# Varying a helical minibinder against glutathione peroxidase

The starting design was a 69-residue minibinder that rested against glutathione peroxidase mainly through its second helix.

Target sequence: MRKFGLVLLLCVAAGMSWAATKSIYDFTMRSIDGEQVSLGKFKGKVVLVVNVASKCGFTPQYSGLESLYEKYKDKGFVIVGVPANNFMQQEPGTDAEIKKFCTNKYNVSFPMMSKVSVLGDDKTPLYQYLTSKDTDPEFAGDIKWNFTKFLFDRNGKPVARFEPEVKPDSPEVEQAVQSALGQ

Starting binder: LEEEIRRLERKIRKLRGSMKKTIALAERADDADDDRLKAEAEDTIAKQDIVLMKRMTLLRELRRRLAAQ

The two are predicted to dock like this:
């Protein structure tokens, strides 16, 4: 009887130490400038993660994203732009070309990451996390196109997913951002 | 299911052909500094891209269903 009690305690301790659940804060990405960026730097902020492209019919959404960012950044809101070439090769450029494009044409001032994969076997670890039912059960599912948006509250909990056709400056997105901010 | 996939693939190919023509028009308009024509072509590309997205999303789903048979 005492041997079973000891085995039970060891199993519980091992299971508890092994069951660490990842959040967006456990991921590190390369910025569009080549720097390593821990997403943990965004703790306490509402985060909108958006996969983007320069040659997409939705590319004008950069304007709405920048407007949303400017409106709420001082209230603890940040946008993380993630360039990806997965959808009809609509992001063929280098990181330098992508940065120049979004800055010059759309005045993008929110953080941009280095180009990565967001679909298929080579999708980056962050997008493996976002799209898996095991890690993001409410908002799981493959990225369908450019400008898919994931919203996270101040604790890094996923609270919304917006499909590409949902404009970033729409009432739906703005209300979700305000709610996540505590407004 | 296989025939539905082939029909969808043909529709996607035709749309991509039309998009190539509209992209070429946008490029020519840009080279000519014709801002109105460029904006009209870009709006057309945006509408075509919405349709392309919906068709590619459906195609991926149909292929997944076929592979599960």
């Amino acid at each position: 009887m005492r041997k079973f009690g000891l085995v039970l305690l060891l199993c519980v301790a091992a299971g508890m130490s092994w069951a660490a659940t990842k959040s967006i804060y456990d991921f590190t990405m390369r910025s569009i400038d080549g720097e390593q960026v821990s997403l943990g730097k965004f703790k306490g902020k509402v985060v909108l993660v958006v996969n983007v492209a320069s040659k997409c019919g939705f590319t004008p959404q950069y304007s709405g994203l920048e407007s949303l960012y400017e409106k709420y950044k001082d209230k603890g809101f940040v946008i993380v732009g993630v360039p990806a070439n997965n959808f009809m090769q609509q992001e063929p450029g280098t990181d330098a070309e992508i940065k120049k494009f979004c800055t010059n044409k759309y005045n993008v001032s929110f953080p941009m990451m280095s180009k990565v994969s967001v679909l298929g076997d080579d999708k980056t670890p962050l997008y493996q996390y976002l799209t898996s039912k095991d890690t993001d059960p409410e908002f799981a599912g493959d990225i369908k196109w450019n400008f898919t948006k994931f919203l996270f509250d101040r604790n890094g909990k996923p609270v919304a997913r917006f499909e590409p056709e949902v404009k970033p400056d729409s009432p739906e997105v703005e209300q979700a951002v305000q709610s996540a901010l505590g407004q | 299911l296989e025939e539905e996939i082939r029909r969808l693939e043909r529709k996607i190919r035709k749309l991509r052909g039309s998009m190539k023509k509209t992209i070429a028009l946008a490029e020519r308009a840009d080279d000519a500094d014709d801002d109105r024509l460029k904006a009209e072509a870009e709006d057309t590309i945006a509408k075509q891209d919405i349709v392309l997205m919906k068709r590619m999303t459906l195609l991926r789903e149909l292929r997944r269903r076929l592979a599960a048979q």

Binder residues D49, L52, M53 and M56 gathered around the target's W145. D49 hydrogen-bonded to that tryptophan, to Q90 and to the G57 backbone. Nearby, binder I50 lay against target F58, binder R60 hydrogen-bonded to the target's K144 backbone, and R16, from the binder's first helix, met target M88.

All structures and outcomes here were computed, and none was confirmed by experiment.

## 1. M53G

Glycine at this second-helix position sharply reduced predicted binding. The methionine had nestled among the target's F58, W145 and P164, whereas the variant could not be placed reliably. Removing the side chain probably left that hydrophobic patch uncovered. The starting design remained the parent, the best design so far.

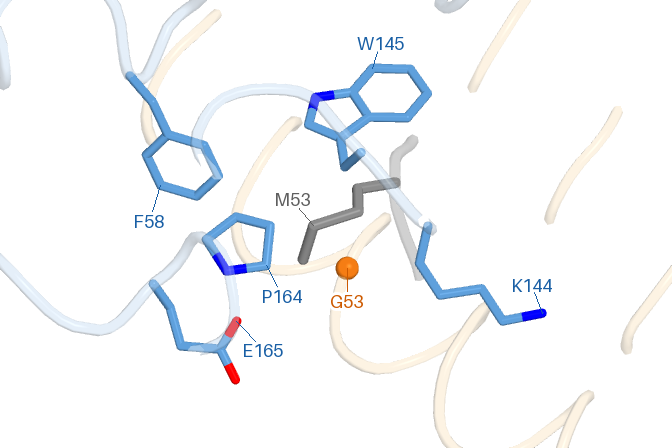
M53G, with the old side chain in gray, the new residue in orange, and target residues including F58, W145 and P164 in blue. Dashes in these pictures mark polar contacts in a single prediction; the text follows the consensus of the predictions, so the two can differ.

## 2. T57N

Predicted binding was essentially unchanged by T57N, farther along the second helix. Threonine had only grazed target K144, and asparagine made fuller contact. That brought no evident benefit, and the substitution was not kept.

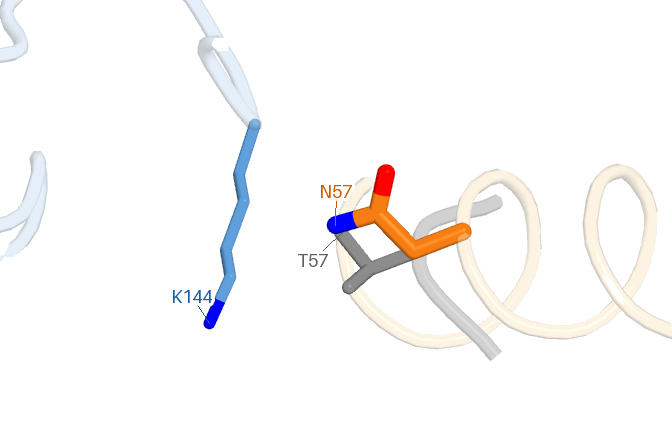
T57N beside target K144.

## 3. M53W

Tryptophan in place of M53 reduced predicted binding. Methionine's contacts with target F58, W145 and P164 gave way to an uncertain binding arrangement. Tryptophan is also hydrophobic, but its broad, rigid ring may not fit where a flexible chain did.

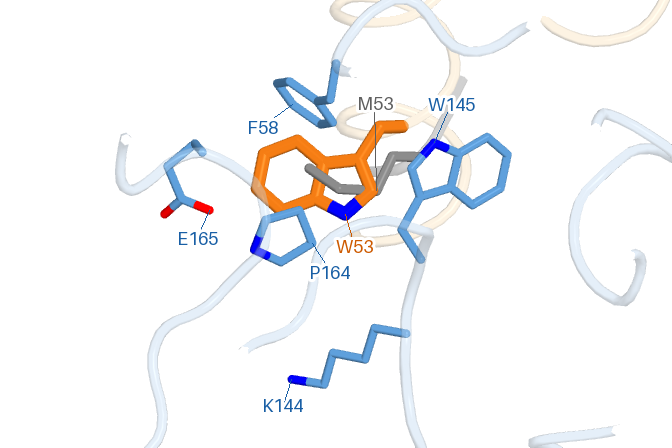
M53W near target F58, W145 and P164.

## 4. M53V

With valine at the same position, predicted binding was greatly reduced, and again no dependable complex emerged. Short and branched, valine probably could not reach across target F58, W145 and P164. Like glycine, it also favors helices less than methionine does. M53 stayed.

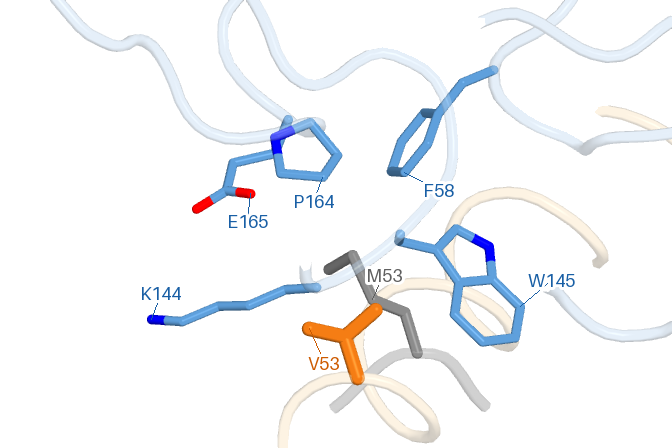
M53V with target F58, W145 and P164.

## 5. A46P

A46P, in the second helix, left predicted binding about the same. Proline sat more fully against target G57 than alanine had, but binder D49 lost its hydrogen bond to the G57 backbone. These changes may have offset each other, and the parent kept alanine.

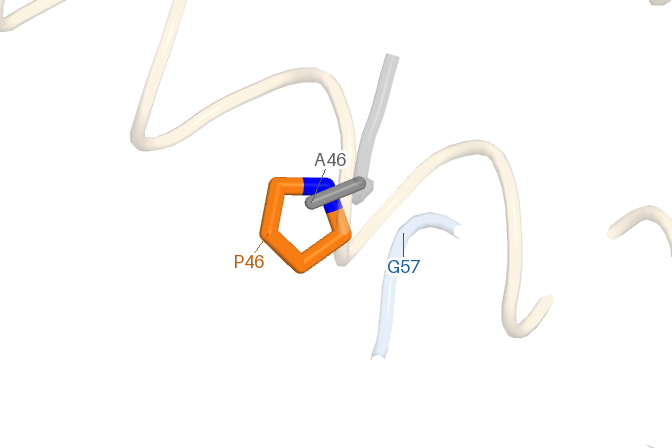
A46P next to target G57.

## 6. E42Y

E42Y greatly improved predicted binding, and this variant became the parent. The second-helix glutamate had lacked a consistent target partner, while tyrosine lay against target P60. Aromatic rings pair well with proline, which plausibly explains the gain. Elsewhere, binder D30 formed a salt bridge with target K105 and binder M53 reached target K144, although D49 lost its packing against target G57.

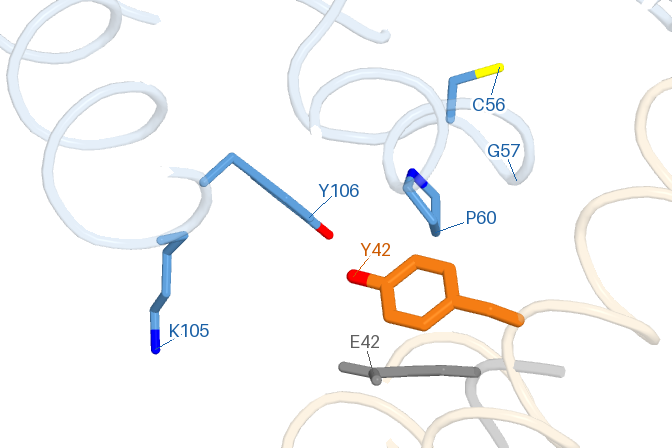
E42Y among target residues including G57, P60 and K105.

## 7. A46Y

Predicted binding was reduced when tyrosine replaced A46. In this parent, alanine touched target G57 and F58. Tyrosine kept F58, reached K167 and hydrogen-bonded to the E165 backbone, and binder D49 and R60 also gained contacts. However, binder Y42 left target P60, and binder M53 left target K144. The large ring may have made its own contacts by displacing more useful ones, so alanine remained the better choice.

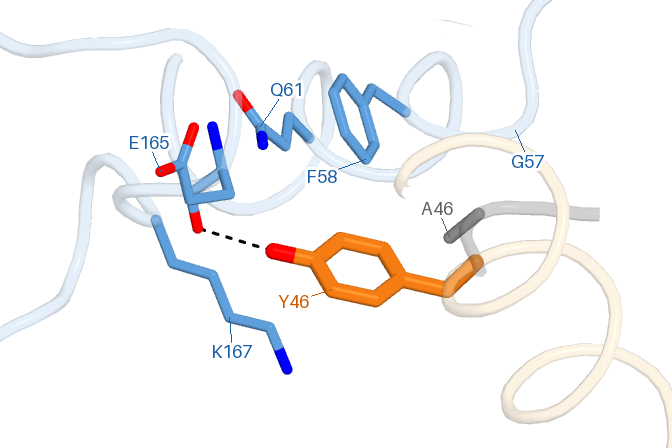
A46Y with target G57, F58, E165 and K167.

## 8. R16M and L52W

Together, R16M in the first helix and L52W in the second strongly reduced predicted binding. Both original residues had touched target M88, and leucine also met W145. The variant had no trustworthy placement. Crowding by the new tryptophan is plausible, but cannot be separated from the loss of arginine. Neither substitution was kept.

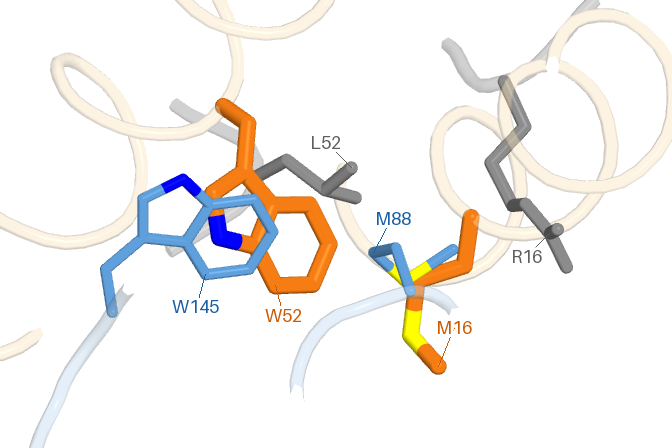
R16M and L52W near target M88 and W145.

## 9. E27A and L52Y

Combining E27A with L52Y produced a large reduction in predicted binding. At first-helix position 27, alanine merely brushed target K55, as glutamate had. Tyrosine kept leucine's contact with target W145 but lost M88. The binder shifted, gaining contacts through its M19 and I23 while its D30, Y42 and A46 lost their links to target K105, P60 and F58, respectively. Extra bulk at 52 may have driven the shift, though it was not tested alone. The parent stood.

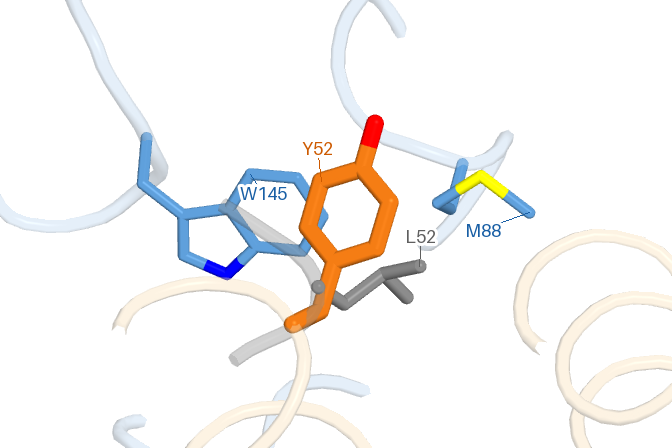
L52Y beside target M88 and W145.

## 10. M19H and D33G

The pair M19H and D33G improved predicted binding, and both were carried forward. The first-helix methionine had only skimmed target Q90, whereas histidine hydrogen-bonded to it, a suitable pairing of polar ring and amide. Binder position 33, in a loop, had no lasting target contact before or after, and binder D49 lost its hydrogen bond to target W145. The histidine offers the more visible explanation, but glycine could have helped by relaxing the loop.

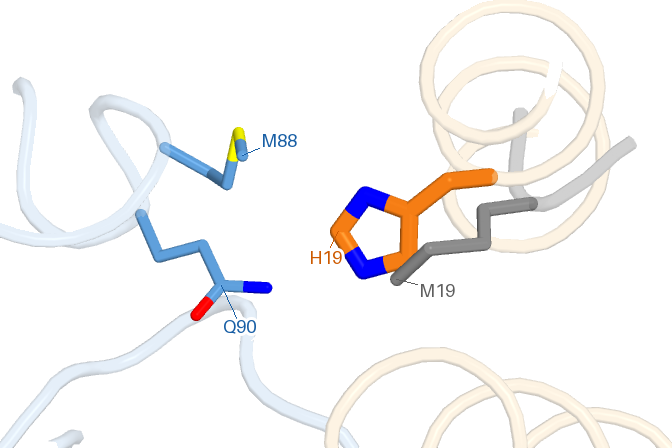
M19H with target M88 and Q90.

## 11. E27D

Shortening E27 to aspartate reduced predicted binding. In the new parent, glutamate formed a salt bridge with target K55. Aspartate preserved it, but binder A46 lost contact with target F58. Holding the bridge with a shorter side chain may have pulled the binder out of its preferred position.

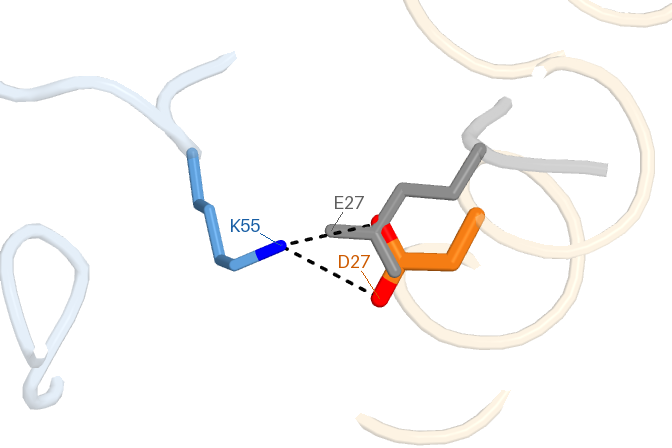
E27D beside target K55.

## 12. D49F

Predicted binding was severely reduced by D49F, in the middle of the interface. Aspartate had hydrogen-bonded to target Q90 and the G57 backbone while resting against W145. With phenylalanine, the binder's position became uncertain. Its ring cannot make those hydrogen bonds and probably left polar target groups unsatisfied.

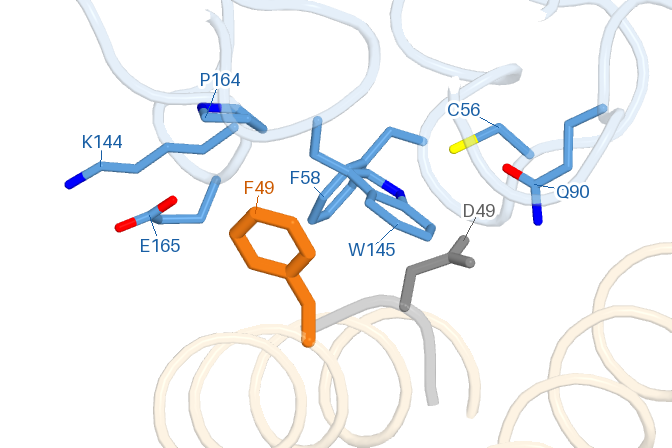
D49F among target residues including C56, Q90 and W145.

## 13. E27R

Reversing the charge with E27R reduced predicted binding. Arginine still touched target K55, but the salt bridge became a close approach of positive charges, which presumably repelled each other. Binder L52 also lost contact with target M88. The parent retained glutamate.

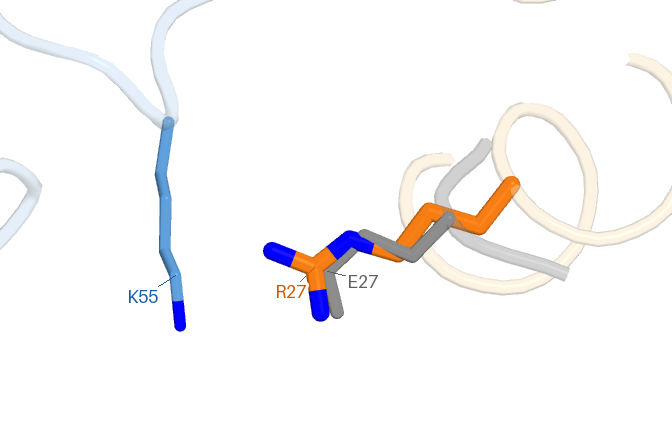
E27R next to target K55.

## 14. I45R and R64L

The variant carrying I45R and R64L, both in the second helix, showed reduced predicted binding. Arginine at 45 lay against target G57 as isoleucine had, while position 64 lost its faint contact with target D142. Binder Y42 gained a hydrogen bond to target K105 and binder D49 gained packing, but the binder's H19, A46 and L52 lost interactions. A long, charged side chain may suit position 45 poorly, although R64L could share the responsibility.

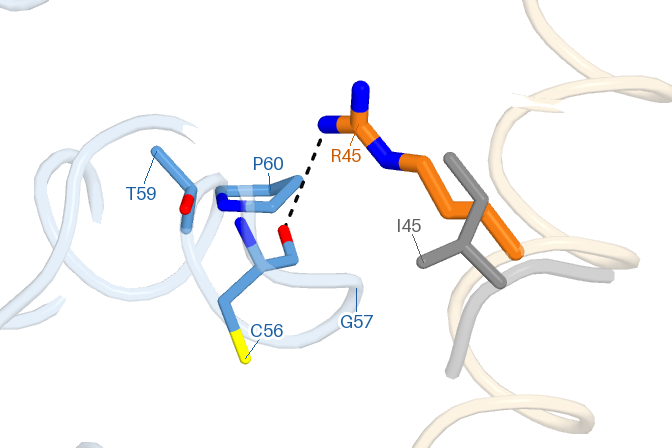
I45R near target C56, G57, T59 and P60.

## 15. L52M and T57D

L52M paired with T57D reduced predicted binding. Methionine preserved leucine's contacts with target M88 and W145, and aspartate, like threonine, scarcely reached target K144, forming no salt bridge. Binder M56 lost contact with target M88. These small differences do not show which substitution was costly, and neither was retained.

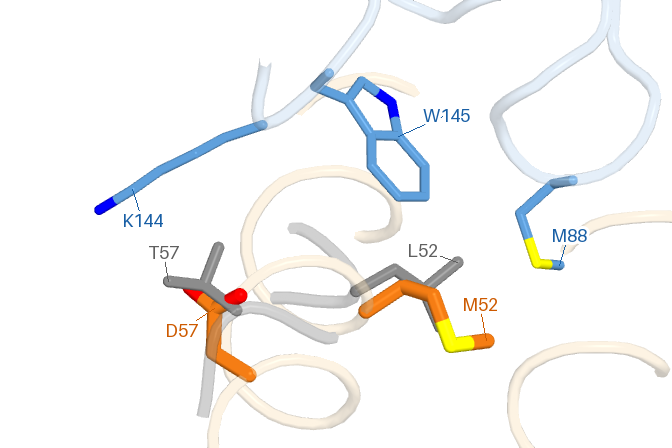
L52M and T57D with target M88, K144 and W145.

## 16. Y42D

When aspartate replaced Y42, predicted binding was reduced. Tyrosine had covered target G57 and P60, while aspartate, like the original glutamate, found no stable partner. Binder D49 gained contacts, but the binder's H19, E27 and A46 lost their links to target Q90, K55 and F58, respectively. This supports the inference that the ring helped seat the wider interface.

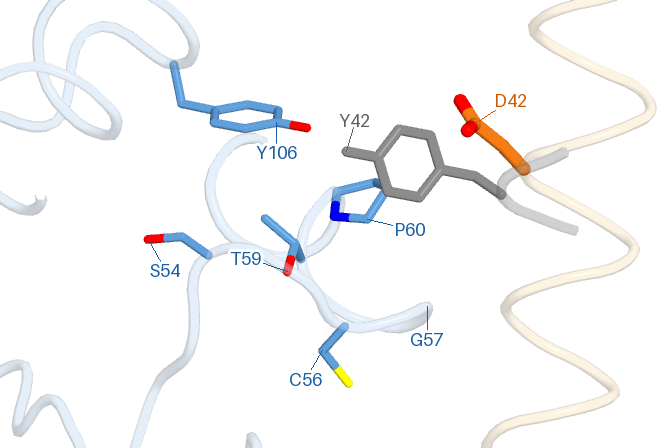
Y42D near target residues including G57, P60 and Y106.

## 17. I45A

Trimming I45 to alanine improved predicted binding by a wide margin, making this variant the parent. Isoleucine had rested against target G57, which alanine hardly reached. The gains appeared on the binder's first helix: I12 met target M88, R16 hydrogen-bonded to that residue's backbone, and I23 met target C56. Binder L52 lost its M88 contact. The smaller side chain probably let the binder settle closer, and alanine's preference for helices may also have helped.

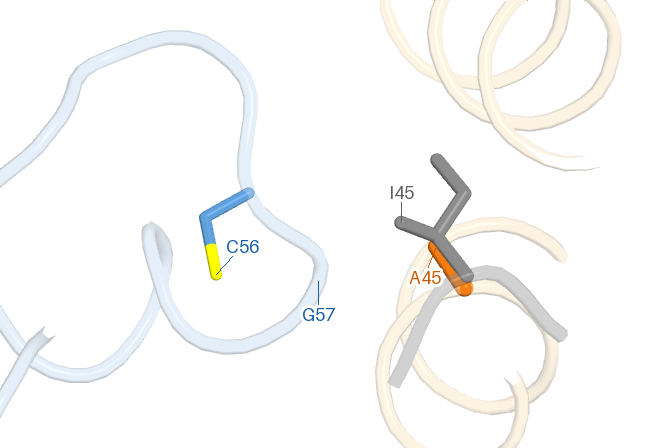
I45A beside target C56 and G57.

## 18. H19Y and D49E

Predicted binding was greatly reduced by H19Y together with D49E, and the pair was not kept. Tyrosine preserved a hydrogen bond to target Q90, added another to the G57 backbone and touched M88. Glutamate retained aspartate's contacts and added target F58. Binder L52 regained target M88, but binder I12 lost it, and binder R16 lost its hydrogen bonds to target Q89 and the M88 backbone. Either larger side chain, or both, may have pushed part of the first helix away despite the richer local contacts.

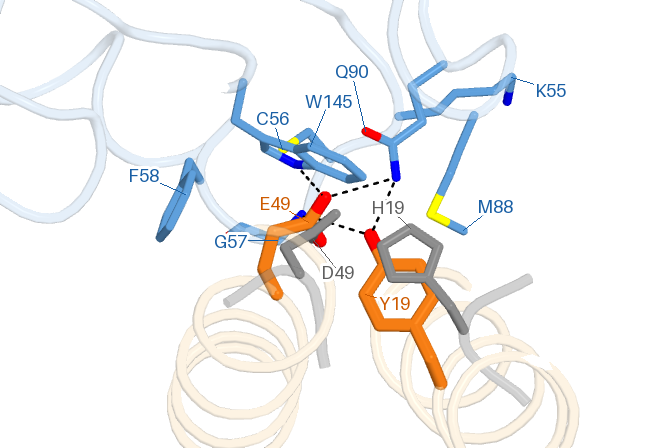
H19Y and D49E among target residues including G57, M88, Q90 and W145.

## The resulting design

Variant 17 was the best overall. It carried M19H, D33G, E42Y and I45A, had a confidently modelled interface, and showed greatly improved predicted binding over the start.

Final binder: LEEEIRRLERKIRKLRGSHKKTIALAERADDAGDDRLKAEAYDTAAKQDIVLMKRMTLLRELRRRLAAQ

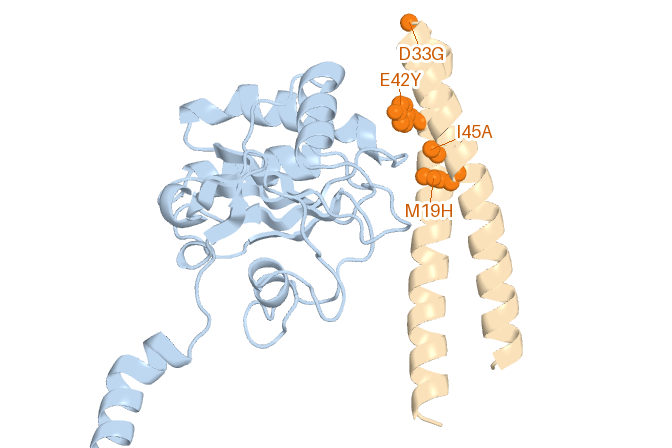
The whole final complex, with the target in pale blue, the binder in pale orange and side chains that differ from the start as orange spheres.

## What this target wants from a binder

The predictions favored a hydrophobic group of binder L52, M53 and M56 around target W145, with I50 against target F58. Methionine outperformed every alternative tried at 53. Beside this group, aspartate at 49 supplied hydrogen bonds to target G57, Q90 and W145. The clearest gains came from an aromatic ring at binder position 42, against target P60, and a small side chain at 45.

On the binder's first helix, the favored design placed I12 and R16 at target M88, histidine at 19 beside target Q90, and acidic residues opposite the target's lysines: E27 at K55, and D30 and D31 at K105.

The predictions argued against an acid at binder position 42, a bulky ring at 46 or 49, and a shorter acid or positive charge at 27. Aromatics at 52, arginine at 45 and joint enlargement of 19 and 49 also fared poorly, though only paired substitutions tested them. Added local contacts tended not to pay when they cost contacts elsewhere on the interface.